# Changes to a nanobody against a Campylobacter DUF1425 lipoprotein

The target was a putative periplasmic lipoprotein (DUF1425 domain) from Campylobacter.

Target sequence: MKKLAMFLICAMLFGCAGNSDIVLGDNGYNSNLVSLEAIDRDIVQGINHRFNDLGLLEFQVILKSNSEMDVAYKVIWLDESGFELRNSIDESYKVLRLNANRQISINKLAQDKRAKSFKIYLTTKGL

Starting nanobody, numbered sequentially along the chain: QVQLQESGGGLVQAGGSLRLSCAASRSISGFIAMNWYRQPPGMQRELVATITSYGTAFYADSVKGRFTISRDRARNTVYLQMNSLKPEDTGVYYCNARVDDPDSDGEYQYWGQGTQVTVSS

Folding the sequences together gives this model.
Amino acid sequence: MKKLAMFLICAMLFGCAGNSDIVLGDNGYNSNLVSLEAIDRDIVQGINHRFNDLGLLEFQVILKSNSEMDVAYKVIWLDESGFELRNSIDESYKVLRLNANRQISINKLAQDKRAKSFKIYLTTKGL
Amino acid sequence: QVQLQESGGGLVQAGGSLRLSCAASRSISGFIAMNWYRQPPGMQRELVATITSYGTAFYADSVKGRFTISRDRARNTVYLQMNSLKPEDTGVYYCNARVDDPDSDGEYQYWGQGTQVTVSS
Repeated sequence: MKKLAMFLICAMLFGCAGNSDIVLGDNGYNSNLVSLEAIDRDIVQGINHRFNDLGLLEFQVILKSNSEMDVAYKVIWLDESGFELRNSIDESYKVLRLNANRQISINKLAQDKRAKSFKIYLTTKGL
Repeated sequence: QVQLQESGGGLVQAGGSLRLSCAASRSISGFIAMNWYRQPPGMQRELVATITSYGTAFYADSVKGRFTISRDRARNTVYLQMNSLKPEDTGVYYCNARVDDPDSDGEYQYWGQGTQVTVSS
């Protein structure tokens, strides 16, 4: 009884949580793909990623704020083993203006086939 | 605003060569990649070659070993050298610039008008 109930709970949790880092307004904004500092979680609407036809990883982060604000972001590309890959274009923070209630996206393409994953850092600190 | 202008298309016999050029109207700050796409007759546009801002080239399997993408940064121009052409390489070839400029609202890509390549058997 307890083992069966634990199994069912795990199956439901895996079915709901294990595959949903691109789902709008949920865990896609946590430490897996997105790191937030001094920024409201609700500003991140979703994240999409895929490998293109040439085998390069690309992703899209969708943002929307209720008020006008600036956000700084930085992207780190990761190889299959989780090590950082050098990318001079993405290695420093860039500032993005969010207009109130207007959806905008950050769109990135890996410059190296070794990139198998990524992490995007978003912050308002120092702005 | 960046404008892309393709040239170098035309009619060529199978086994022949063509070199496509794509000139940008000005240097593109923050560009991530320059791409060549092609649209064969009656088919969807497909990505053929990419050259990244680091100068690394990637190719579709159907063109590896026959096509070479290169960039002349001083002239803001990207080339596609196409050797050993086959009838299946026939199509409209489009130049594309991909950028990470978040200040350019909704403009993360620029497209050329396309240039026709026809490979006769």

All structures and effects on binding are a prediction model's presumably reasonable guesses, not measurements.

## F58W

The predicted grip of the F58W mutant on the target loosened sharply. In the starting design, F58 in CDR2 lay against target L54, L56, Q111 and K113. The mutant could not be placed reliably, perhaps because tryptophan was too bulky for this patch.

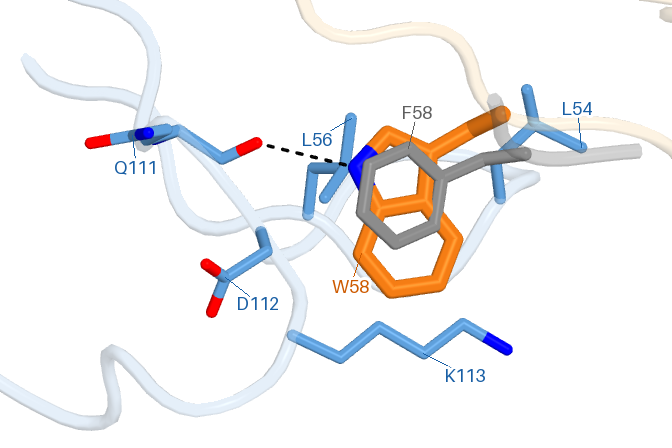
F58W beside target L54, L56, Q111 and K113, with the old side chain gray, the new one orange and target residues blue. The close-ups each come from a single predicted structure, whose polar contacts are dashed; a bond that most other predictions lack is treated as absent in the text.

## Y108N

With Y108N in CDR3, predicted binding worsened. Asparagine kept the contact with target N107 but lost tyrosine's hydrogen bond to the target S105 backbone. Binder F58 also left target Q111, and a new hydrogen bond from binder D101 to target Y73 apparently did not compensate.

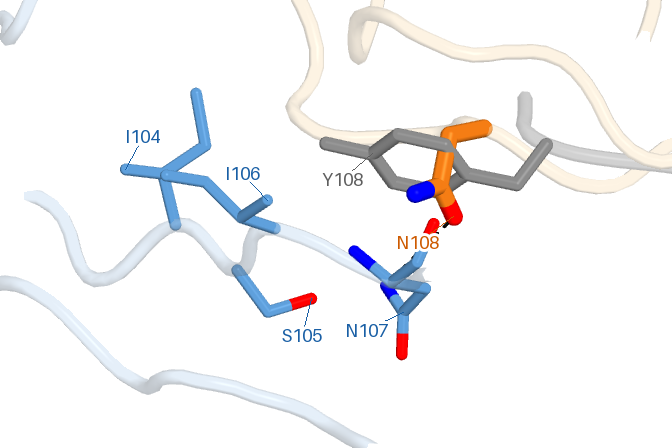
Y108N near target I104, S105, I106 and N107.

## R98D and D100I

Relative to the starting design, R98D with D100I made a far poorer predicted binder. These CDR3 positions had formed salt bridges, R98 with target E58 and D100 with target K108. No dependable complex emerged. Removing both bridges and placing an acid near E58 probably hurt, though the two effects could not be separated.

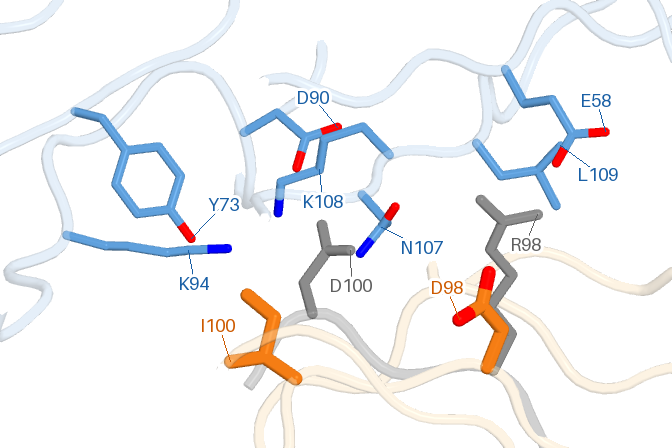
R98D and D100I with target residues including E58, K94 and K108.

## F58S and D100W

The modelled grip weakened greatly with F58S and D100W, and the binding pose became uncertain. Serine removed the ring that had covered target L54 and L56, while tryptophan removed the charge paired with target K108. Either loss might have been responsible.

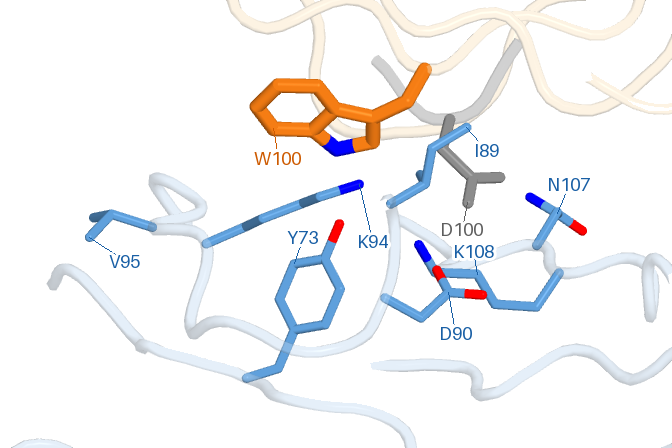
D100W laid onto the earlier design's pose, near target Y73, D90, K94 and K108.

## F58Y

For F58Y, computed binding improved, and this mutant became the working design. Tyrosine still rested on target L54, L56 and K113, though no longer on Q111, which gained a hydrogen bond from the backbone of binder S53. A ring of similar size with a polar tip plausibly suited leucines bordered by charged residues.

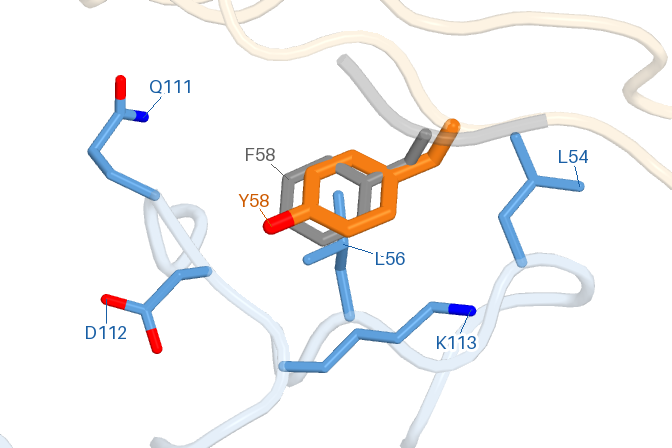
F58Y among target L54, L56, Q111, D112 and K113.

## S53N

Compared with the working design, S53N in CDR2 made a better predicted binder and was kept. Asparagine gave up serine's side-chain hydrogen bond to target Q111, retained the backbone one, and reached target I89. Binder T52 gained a hydrogen bond to the Q111 backbone and binder Y58 met target D112, suggesting that the loop had settled more closely.

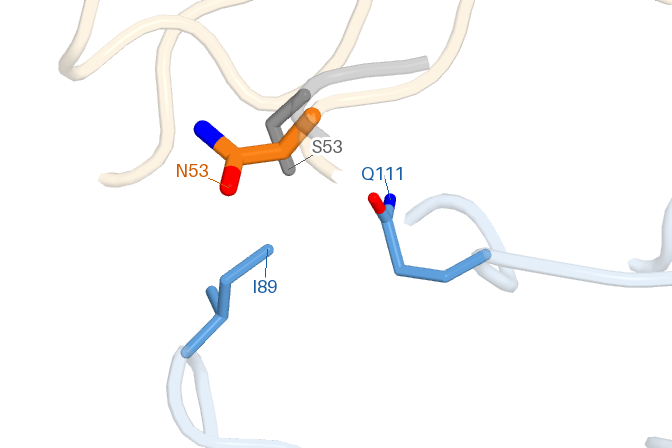
S53N with target I89 and Q111.

## I32L and D105P

The predicted grip tightened with I32L and D105P, and both were carried forward. In CDR1, leucine traded contact with target I89 for K108, keeping the backbone hydrogen bond to Q111. In CDR3, proline exchanged a salt bridge with target R102 for nonpolar contact with L96 and I104.

Binder R98 also reached target L109, and binder D100 replaced D101 as the hydrogen-bond partner of target Y73. Better hydrophobic packing may have driven the gain, but neither change was tested alone.

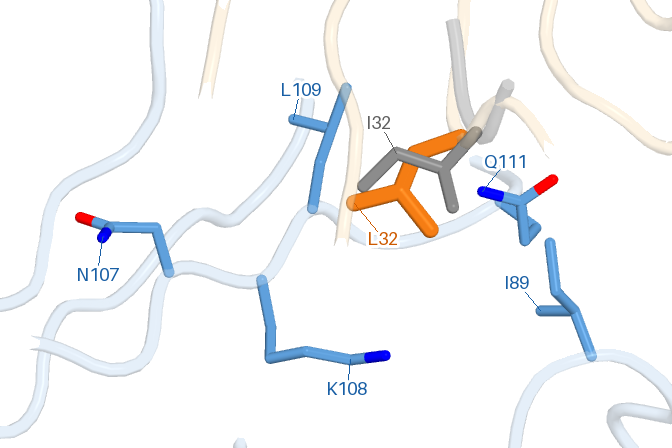
I32L near target I89, K108, L109 and Q111.

## D100I

When D100I was made by itself, predicted binding worsened severely. The aspartate had formed salt bridges with target K94 and K108 and a hydrogen bond with Y73. Isoleucine only grazed target N107 and K108, and binder P102 lost touch with K94. The acid's partners apparently outweighed any repulsion from nearby target D90.

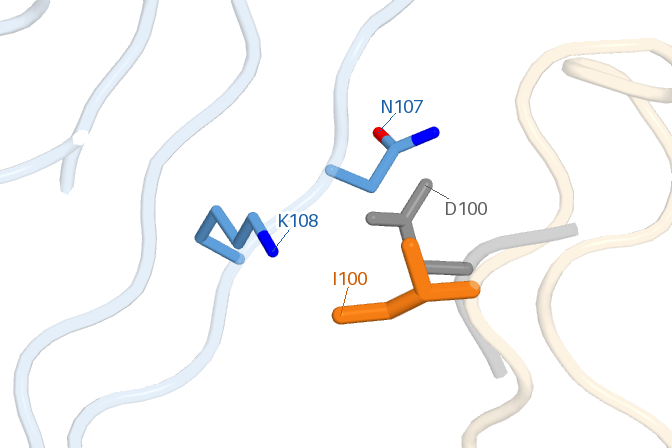
D100I near target N107 and K108, with the old binder laid onto the new pose.

## T52L and R98Q

Against the working design, T52L with R98Q gave a roughly equivalent predicted binder and was not adopted. Leucine lost threonine's hydrogen bond to the target Q111 backbone but added contact with L56. Glutamine replaced the salt bridge to target E58 with a hydrogen bond and left L109.

Binder Y54 gained a hydrogen bond to target S88, while binder Y58 lost one to the K113 backbone. Gains and losses may have cancelled.

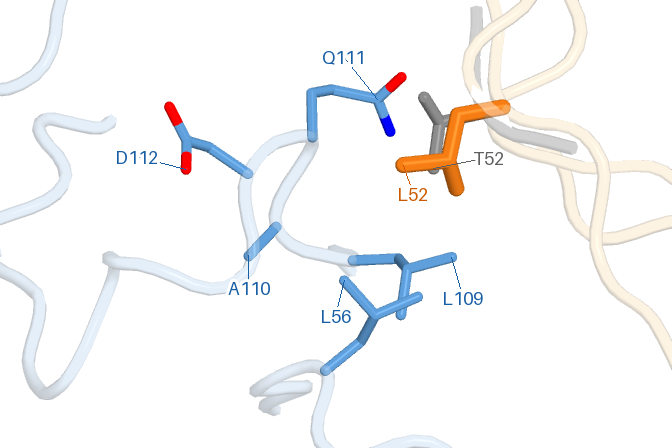
T52L beside target L56, L109 and Q111.

## T52Y and G106I

The computed grip of the T52Y and G106I mutant loosened greatly, leaving no trustworthy pose. Binder T52 had sat against target Q111, whereas G106 in CDR3 had only brushed target I104 and S105. Tyrosine may have crowded the interface, or isoleucine may have restricted a loop that needed glycine's flexibility.

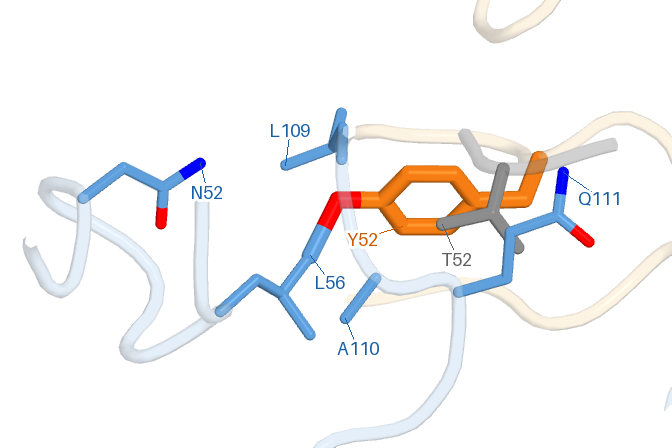
T52Y with target N52, L56, L109, A110 and Q111.

## D100K and G106T

With D100K and G106T, predicted binding fell steeply, and the model found no convincing placement. Lysine put a positive charge where aspartate had paired with target K94 and K108, so repulsion was a likely cause. Losing the binder's glycine could also have contributed.

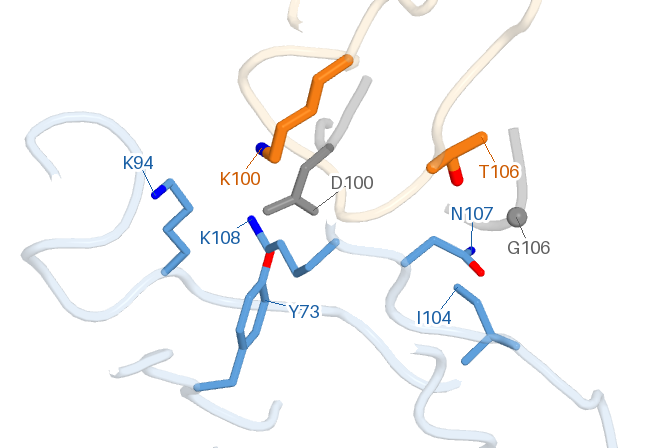
D100K and G106T near target Y73, K94, I104 and K108.

## D100Y

Relative to the working design, D100Y made a much poorer binder in the prediction. Tyrosine still hydrogen-bonded to target Y73 and touched K94, but both salt bridges disappeared. Binder L32 came off target K108, and binder P102 off K94 and L96. A hydrogen bond seemed no substitute for a compact negative charge.

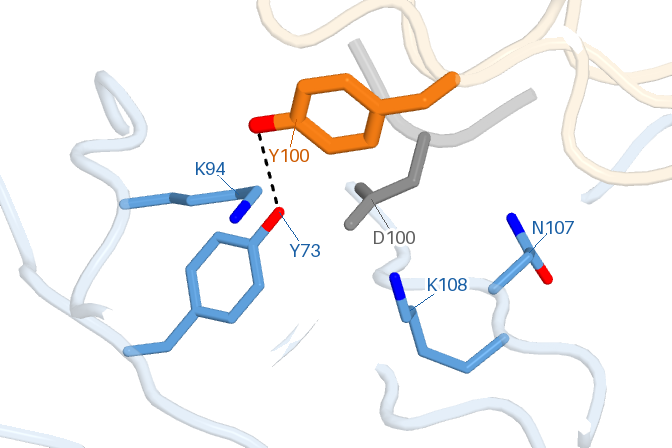
D100Y among target Y73, K94, N107 and K108.

## Y58T and V99F

The expected grip loosened with Y58T and V99F. Threonine kept contact with target L54 but lost L56, D112 and K113, although binder T50 and T56 picked up L56 and D112, respectively. Binder position 99 only skimmed target N107 before and after, so the missing ring at 58 was the likelier, though unproven, cause.

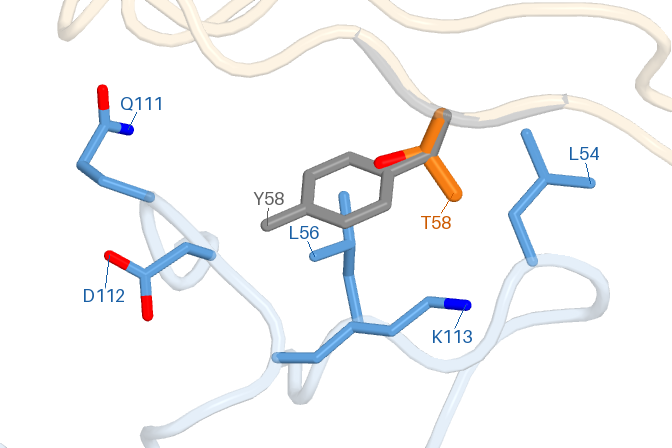
Y58T beside target L54, L56, D112 and K113.

## F31N and Y108S

For F31N with Y108S, predicted binding held about level, and the working design stayed unchanged. In CDR1, F31 had no stable partner, and asparagine scarcely reached target I89. Serine preserved the contact with target N107. Binder Y108 no longer had its initial hydrogen bond to target S105, which may explain why replacing it was tolerated here, unlike in Y108N.

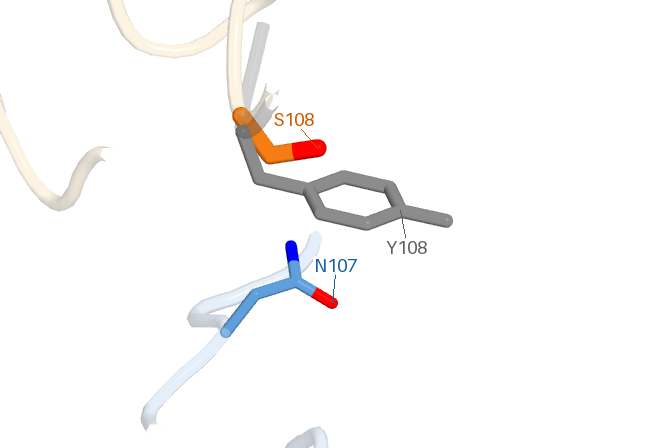
Y108S next to target N107.

## P105D and Y108E

Compared with the working design, P105D with Y108E made a poorer predicted binder. The restored aspartate touched target I104 but not L96, and glutamate lost the contact with target N107. Binder D100 also lost its hydrogen bonds to target Y73 and K94, suggesting that one or both changes had unsettled CDR3.

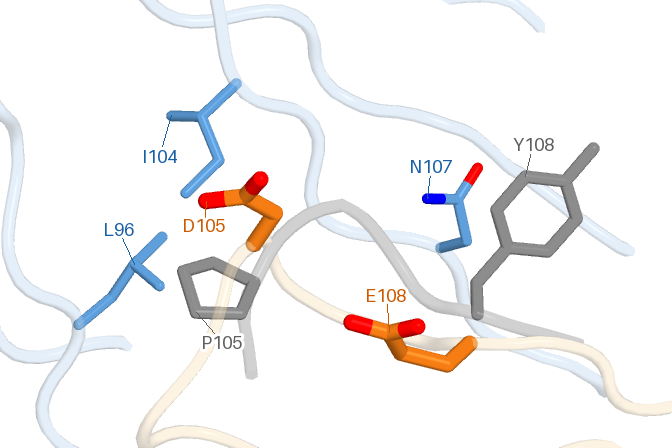
P105D and Y108E with target L96, I104 and N107.

## A33V and N53F

The modelled grip slackened drastically with A33V and N53F. Valine in CDR1 made firmer contact with target L109, and phenylalanine kept the contacts with target I89 and Q111, so the local contacts did not explain the drop.

Elsewhere, binder Y54 gained a hydrogen bond to target S88, but binder T52 lost its bond to Q111, L32 left target K108, and Y58 left target D112. The added bulk may have displaced these neighbours.

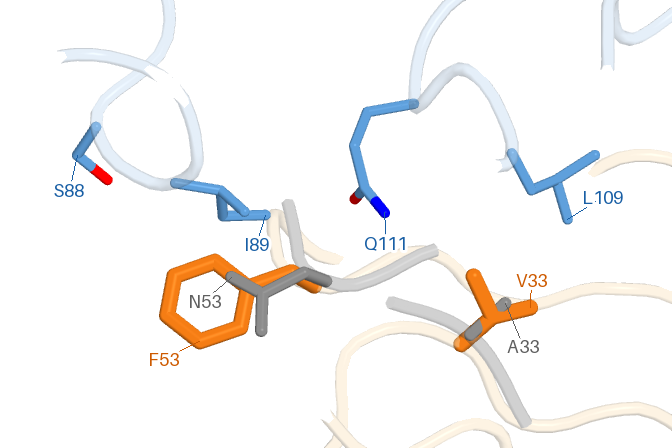
A33V and N53F near target S88, I89, L109 and Q111.

## The final design and what the target favored

The best design carried I32L, S53N, F58Y and D105P. It was predicted to bind far better than the start, with a confidently modelled interface.

Final sequence: QVQLQESGGGLVQAGGSLRLSCAASRSISGFLAMNWYRQPPGMQRELVATITNYGTAYYADSVKGRFTISRDRARNTVYLQMNSLKPEDTGVYYCNARVDDPDSPGEYQYWGQGTQVTVSS

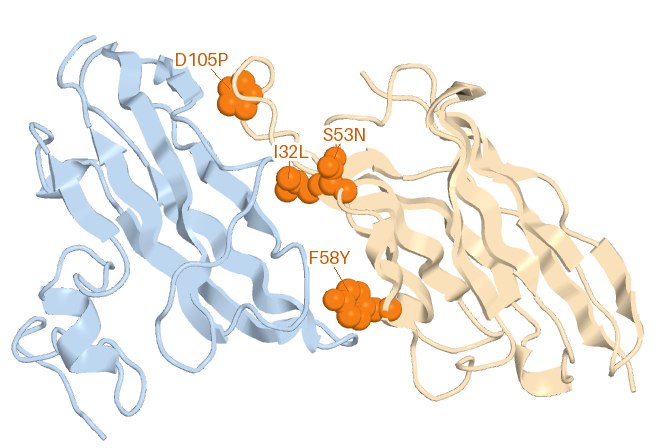
The final complex, with the target pale blue, the binder pale orange and the side chains changed from the start as orange spheres.

The predictions most clearly favored aspartate at binder position 100, facing target K94, K108 and Y73. At binder 58 they favored tyrosine against target L54, L56 and K113, and at 53, asparagine beside target I89. Binder L32, T52, N53 and Y54 together held target Q111, largely through backbone hydrogen bonds.

Binder L32 and P105 were favored as a pair, with the proline joining binder P102 on target L96. Binder 98 appeared to suit a hydrogen-bond donor for target E58, either arginine or, alongside T52L, glutamine.

The predictions argued against hydrophobic, aromatic or positive residues at binder 100, and against tryptophan at 58. On the weaker evidence of paired changes, they also disfavored small residues at 58, acids at 98, 105 and 108, aromatic rings at 52 and 53, and added bulk at 33 and 106.